Let us start with a phenylalanine. It sits on a helix of our target, the delta subunit of a bacterial ATP synthase, in a patch of leucines, valines, alanines and prolines with charged residues around its edge. That patch was the site for a 71-residue minibinder with three helices. The structures and the effects on binding that follow were all inferred by computation, and none was observed in an experiment.

Here is the target: MVRSQEIARRYAEALYEVAVDADALEAVQGDLAEITQGLGENEEVQRFLSHPLVPRDAKSALLTAAFPDLTEWVGRFVDVLIRHQRERYIDLIWEQFVALRNAREGRLPVRIDSARPLSEQDRQRVQAKLEGAWNRPVVLHEQIDPTLLGGVRIEVNGRVVDGSIRLRLDQLQQQLQE

And here is the starting binder: QSEKEELKELIRIILKIILIIAKKQKEKGNPEAKKPLKEVLKFLQKFFKEYGIDPSEFKEYFEELEKFIKQ

This is the structural model for those sequences.
């Protein structure tokens, strides 16, 4: 589709295979998430990484200093990106990596929007019910939306489930089976 | 011309980033950042030398950074 997404997907697939072979999927995903979050929080680092006068060695050194606990695989992967001038794709690569892992592991990504943070007990109850309903591991992504009038909004694969969670889960599961 | 002022702005950006990283890693007690930060500093010194930029213009950055690297 978009050339940048196609490039990012190829890198994500390569990194995923290395992570599977090394039995390091959690560590690699965690490292990518940390890098993506750190870059998104610091616009000056993004300008440094994209600046044409900064040599590749300086880019690598700065990233190593910012993220000194990266796994060997992610550290080498980031070096490859810098050598090929593809460091700007790191956030897209992370998105594609997560999507690939979810698809390959049968994990169900679920977004929960609420006006106020869910209690840990409520979070565990929702996760258990979703996992039971789909017989799949669930990855919950909680977001606070103060504009909600009340209750929770649950979204599975871009489709919304409202407050009758048992009935809505049955409807969504049927829709997903096509 | 304006190239020298653009380089000075880049140097300020790099020094600010280095200080943020040094402070964060010191608070975490993580010494692994010291060596890579020294490599970025060597790169900056090359800029000063090649482009005739006086490093005293950035003295406060270097003084603060030395506190984190020398510990």
């Amino acid at each position: 589709m978009v050339r940048s997404q196609e490039i990012a997907r190829r890198y994500a697939e390569a990194l995923y295979e290395v992570a599977v072979d090394a039995d390091a999927l959690e560590a690699v995903q965690g490292d990518l998430a940390e890098i993506t979050q750190g870059l998104g929080e610091n616009e000056e680092v993004q300008r440094f990484l994209s600046h044409p006068l900064v040599p590749r060695d300086a880019k690598s050194a700065l990233l190593t200093a910012a993220f000194p606990d990266l796994t060997e695989w992610v550290g080498r992967f980031v070096d490859v990106l810098i050598r090929h001038q593809r460091e700007r794709y790191i956030d897209l690569i992370w998105e594609q990596f997560v999507a690939l892992r979810n698809a390959r592991e049968g994990r169900l990504p679920v977004r929960i929007d609420s006006a106020r943070p869910l209690s840990e007990q409520d979070r565990q109850r929702v996760q258990a019910k979703l996992e039971g309903a789909w017989n799949r591991p669930v990855v919950l992504h909680e977001q606070i939306d103060p504009t909600l009038l009340g209750g929770v909004r649950i979204e599975v694969n871009g489709r919304v489930v409202d407050g009758s969670i048992r009935l809505r889960l049955d409807q969504l599961q049927q829709q997903l089976q096509e | 011309q304006s190239e020298k002022e653009e380089l000075k702005e880049l140097i300020r950006i790099i020094l600010k980033i280095i200080l943020i990283i040094a402070k964060k890693q010191k608070e975490k007690g993580n010494p692994e950042a010291k060596k890579p930060l020294k490599e970025v500093l060597k790169f900056l010194q090359k800029f000063f030398k090649e482009y005739g930029i006086d490093p005293s213009e950035f003295k406060e950055y270097f003084e603060e950074l030395e506190k984190f690297i020398k510990q």

Our phenylalanine is the target's F48. In the starting model, I14 and I17 on the binder's first helix rested against it, while the second helix ran along the target's A58, A61, L62 and A65. From the loop between those helices, binder N30 made a hydrogen bond to target D69. A script chose the changes, and each candidate was built on the current lead and compared with it.

The first candidate combined L10I in the first helix with P36Q in the second, and its predicted affinity was lower. Binder L10 had touched the target's H51 and V54, and P36 had lain against target A61, T64 and A65. The candidate could not be placed reliably, so we have no new contacts to inspect. Isoleucine branches closer to the backbone than leucine, and glutamine brings a long polar chain to a largely nonpolar spot. Either might have spoiled the fit.

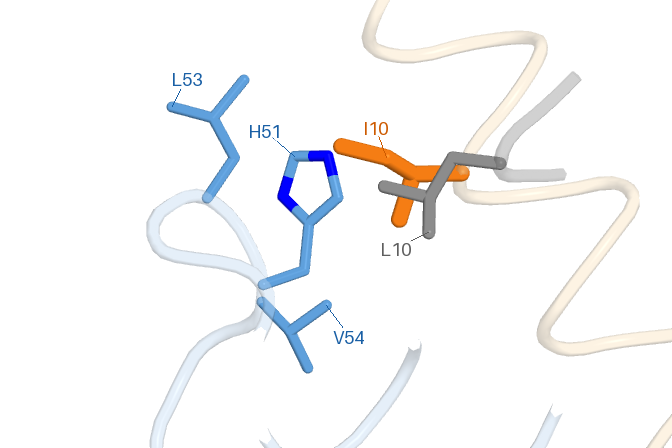
The L10I change near target H51, L53 and V54, with the old side chain in gray, the new one in orange and the target's residues in blue. Throughout, dashed lines are the polar contacts of just the one model drawn; the text counts only contacts that most of the models share.

Next came Y51Q, alone in the second helix, which was predicted to diminish binding. The tyrosine had made no lasting contact with the target, and the glutamine version gave no dependable model of the complex. The contacts leave this result unexplained.

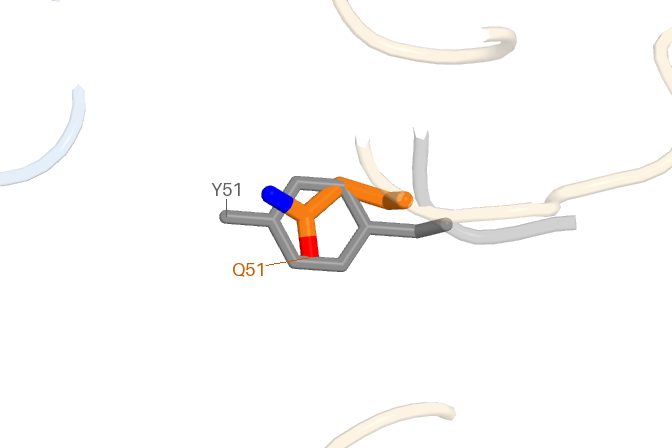
The Y51Q change, with no target residue near enough to be drawn.

With I18F in the first helix and A33R and L37D in the second, predicted affinity was far lower. Binder I18 had only grazed target L62, while A33 and L37 had both leaned on target A65. No trustworthy pose emerged afterward. Burying a charge against an alanine's methyl group is costly, so the aspartate and arginine are plausible suspects, although the bulkier phenylalanine may have contributed.

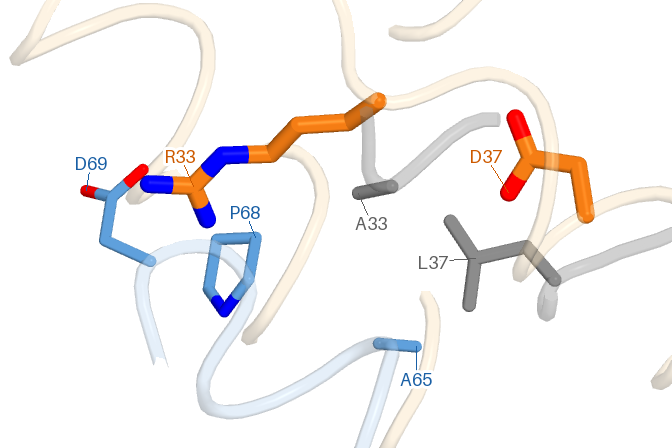
The A33R and L37D changes, with target A65, P68 and D69.

Pairing P36I with F43A, both in the second helix, was predicted to diminish binding sharply. The proline had met the target's A61, T64 and A65, and the phenylalanine had covered its P55 and A58. Where the replacements would sit remained uncertain. Alanine may have been too short to cover that surface, or isoleucine too bulky for the proline's place.

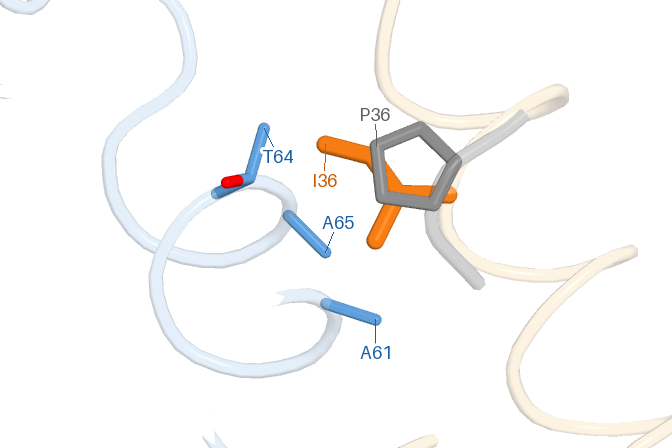
The P36I change, laid onto the earlier design's pose beside target A61, T64 and A65.

Still working from the starting binder, we come to I17V in the first helix with E32K and F43I in the second. Together they were predicted to boost binding, and this candidate became the current lead. The smaller V17 kept the target's E44, V45 and L62 but no longer reached F48. Where E32 had brushed target P68, K32 lay against it and formed a salt bridge with D69. I43 retained target P55 and A58 and added D57. Elsewhere, binder E39 picked up target A61, and binder F47 picked up P55. Swapping a negative charge for a positive one beside an aspartate makes chemical sense, but we cannot divide the credit among the three changes.

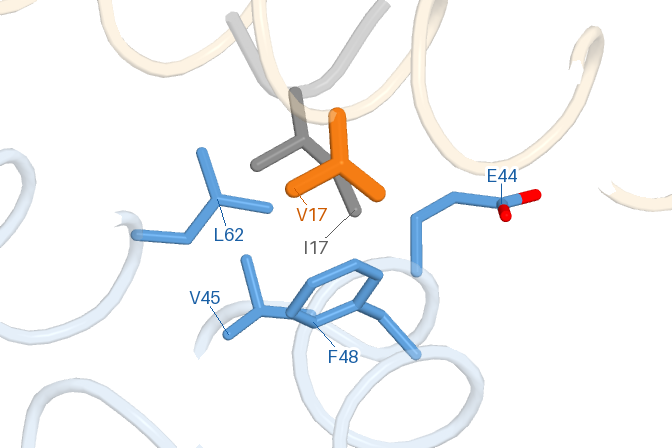
The I17V change among target E44, V45, F48 and L62.

On that background, P36A and V40L in the second helix gave higher predicted affinity, and both were carried forward. A36 sat against the target's T64 and A65, as the proline had. L40 kept the valine's contacts with target A61 and L62 and extended to A58. Around them, binder K32 gained target T64, A33 gained P68 and F47 gained L53. There were losses too: binder L10 left target L53, Q25 lost its hydrogen bond to the backbone of target A66, and the K32 salt bridge disappeared. Better nonpolar packing may have outweighed those losses, and both new residues also favor a helix more than the ones they replaced.

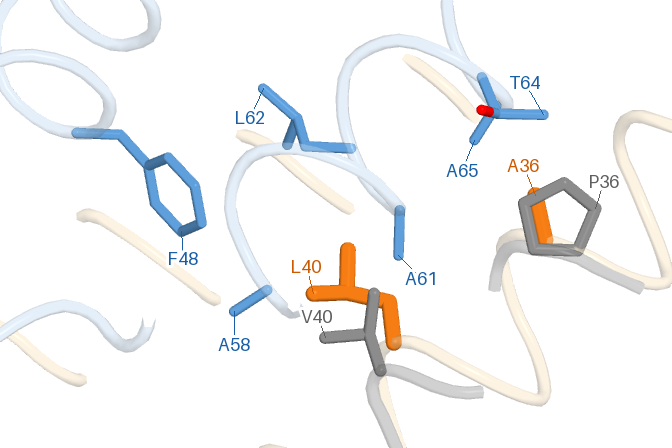
The V40L and P36A changes, with target F48, A58, A61, L62, T64 and A65.

What about L10K and V17T, both in the first helix? Predicted affinity came out lower. K10 still touched the target's H51, and T17 kept target V45 while adding E44, so neither position lost a partner. A likely cost was putting charged or polar groups where hydrocarbon had been, since they give up favorable interactions with water on entering an interface.

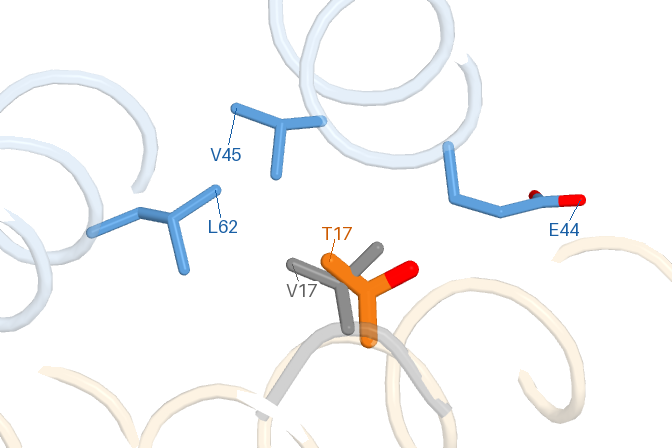
The V17T change beside target E44, V45 and L62.

The candidate carrying I21L in the first helix and F47Y in the second was predicted to diminish binding. Position 21 traded the target's A65 and A66 for L62. F47 had rested on target L53 and P55, whereas the tyrosine only skimmed L53. The whole binder shifted, so that its E9 formed a salt bridge with target R47, its L10 met L53 and its I13 met F48. Meanwhile, binder V17 left target V45, and N30 lost both P68 and its hydrogen bond to D69. The new contacts apparently did not repay the old ones.

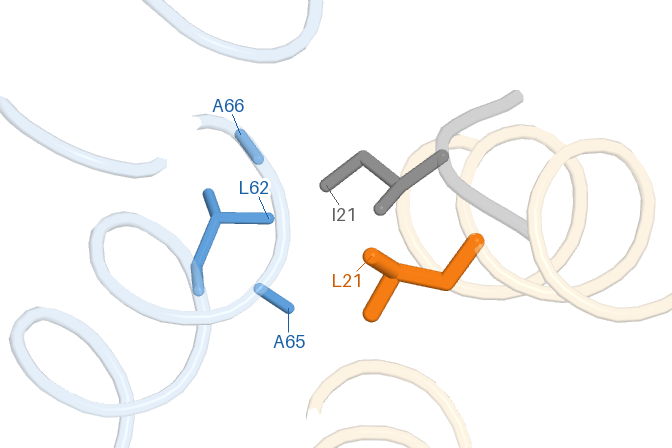
The I21L change, with target L62, A65 and A66.

At the same two positions, I21F and F47M left predicted affinity about the same, and the current lead stayed. F21 reached the target's V45 and L62 and kept A66, though not A65. M47 held target P55 but lost L53, and binder I43 also slipped off P55. Gains in one place may have balanced losses in the other.

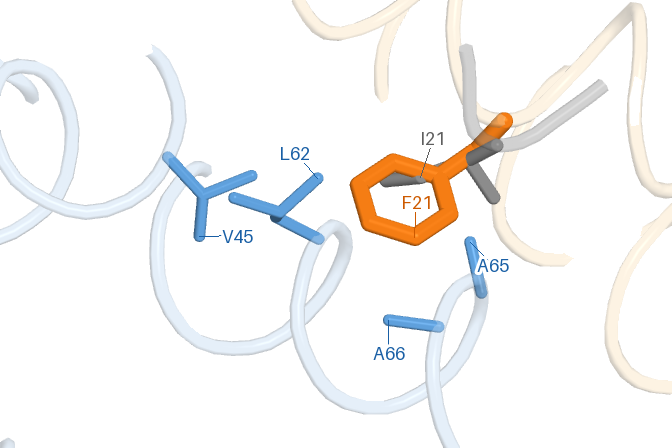
The I21F change, with target V45, L62, A65 and A66.

Then came V17A in the first helix, N30Y in the loop and L40V in the second helix, a combination with much lower predicted affinity. A17 still touched target V45. Y30 stayed on target P68 but lacked the hydrogen bond to D69, and V40 fell short of target A58. Binder K32 also lost target T64 and P68, and F47 lost P55, although L10, I13 and K16 gained the target's L53, F48 and E44, respectively. The missing hydrogen bond and the shortened side chains are all reasonable explanations.

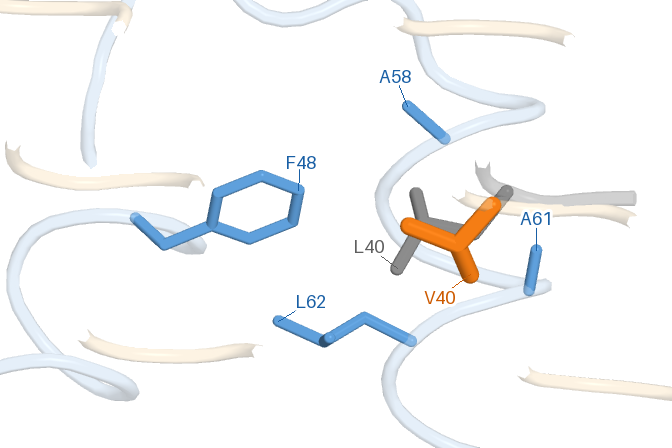
The L40V change among target F48, A58, A61 and L62.

I13S in the first helix, together with Y51Q in the second, was predicted to boost binding, and this became the current lead. Serine touched target E44 as isoleucine had, and glutamine, like tyrosine, scarcely reached target L53. The contacts therefore tell us little, though a small polar residue may be a better neighbor for glutamate. Recall that Y51Q alone had lowered predicted affinity. That might point to I13S, but the rest of the binder had also changed since then.

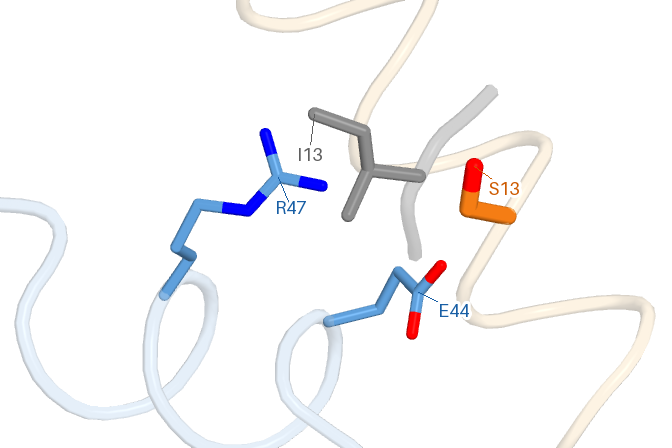
The I13S change beside target E44 and R47.

Two changes in the first helix, E3I and I21L, made no appreciable difference to predicted binding and were not kept. Position 3 had no steady partner on the target before or after, and this time L21 preserved the contacts with target A65 and A66. Leucine could evidently fit here, which casts some suspicion on F47Y in the earlier pair, although the backgrounds differed.

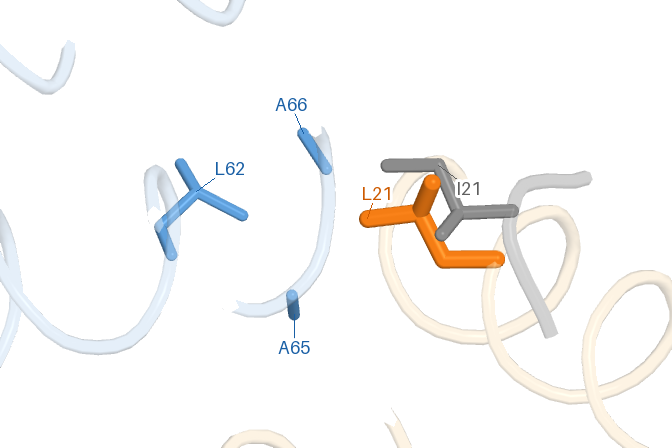
The I21L change in this candidate, beside target L62, A65 and A66.

Now consider a single change in the binder's third helix, L65I. Predicted affinity was higher, and the candidate took over as the current lead. Neither leucine nor isoleucine made sustained contact with the target. We can credit this change because it came alone, but the contacts do not explain it. Perhaps it adjusted how the binder's own helices fitted together.

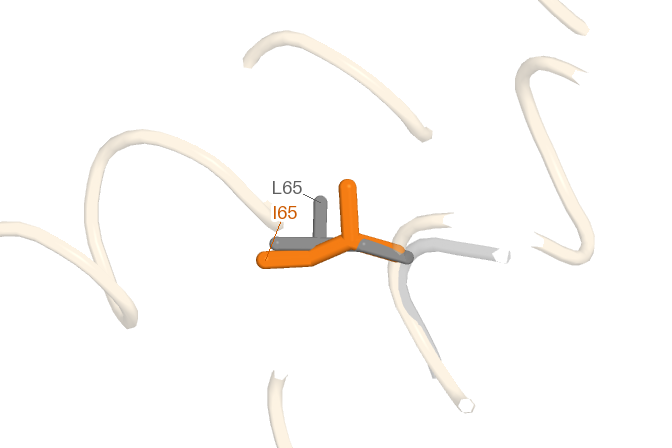
The L65I change, with no target residue close enough to show.

With E27D in the first helix and K38R in the second, predicted affinity was essentially unchanged, and the current lead stood. Both changes preserved charge, and neither position engaged the target consistently in either form.

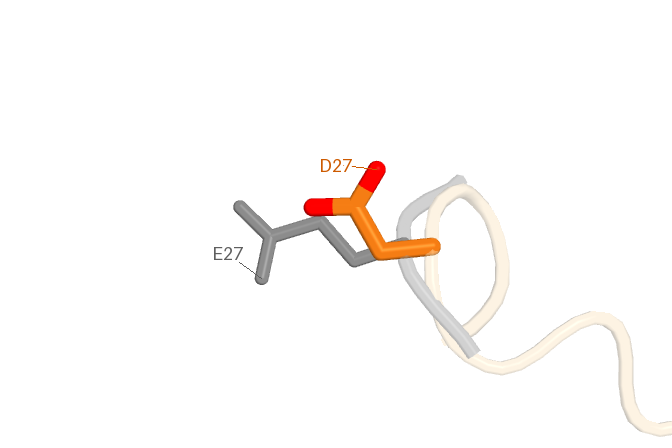
The E27D change, with no target residue within drawing range.

I20K in the first helix and Y61G in the third were predicted to leave binding much as it was, and they were not adopted. Neither position had a regular target partner before or after. Elsewhere, binder L7, V17 and I18 gained the target's L53, E44 and L62, respectively, while S13 lost E44, I21 lost A65 and K32 lost T64. These rearrangements seem to have roughly canceled.

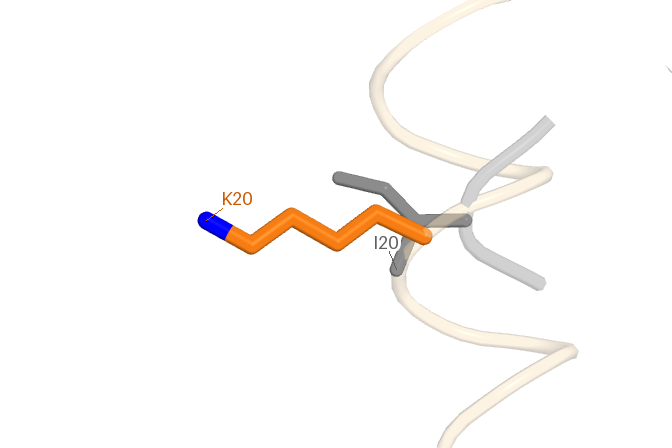
The I20K change, with no target residue near enough to appear.

The best design overall was therefore the one that acquired L65I. It also carried I13S, I17V, E32K, P36A, V40L, F43I and Y51Q. Its interface was modeled with confidence, and its predicted affinity was far higher than that of the starting binder.

Here is its sequence: QSEKEELKELIRSILKVILIIAKKQKEKGNPKAKKALKELLKILQKFFKEQGIDPSEFKEYFEEIEKFIKQ

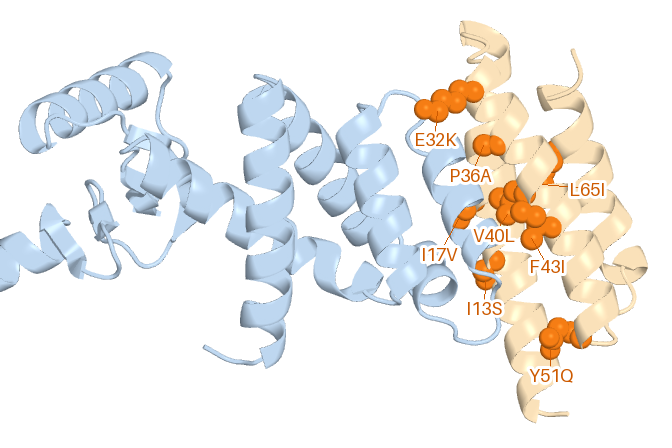
The whole final complex, with the target in pale blue, the binder in pale orange and the side chains that differ from the start as orange spheres.

So what does this target want from a binder? The predictions favored a broad nonpolar face spread over two helices. In the best design, binder L10, I14 and L44 gathered around the target's F48, while I21 and L37 covered its A65. Along the binder's second helix, the favored combination was a small alanine at 36, a leucine at 40 long enough to span target A58, A61 and L62, and isoleucine at 43 with phenylalanine at 47 around target P55. At the edges, the favored binder residues were polar: serine at 13 beside target E44, lysine at 32 against T64 and P68, and asparagine at 30 with its hydrogen bond to D69. Away from the interface, isoleucine was preferred to leucine at binder position 65.

The cautions come from changes made in groups, so each is tentative. The predictions favored keeping charged and polar side chains out of binder positions 10, 17, 33, 36 and 37, and avoiding bulk at 36 and tyrosine at 30 or 47. They also went against trimming 17 or 43 to alanine, or 40 back to valine.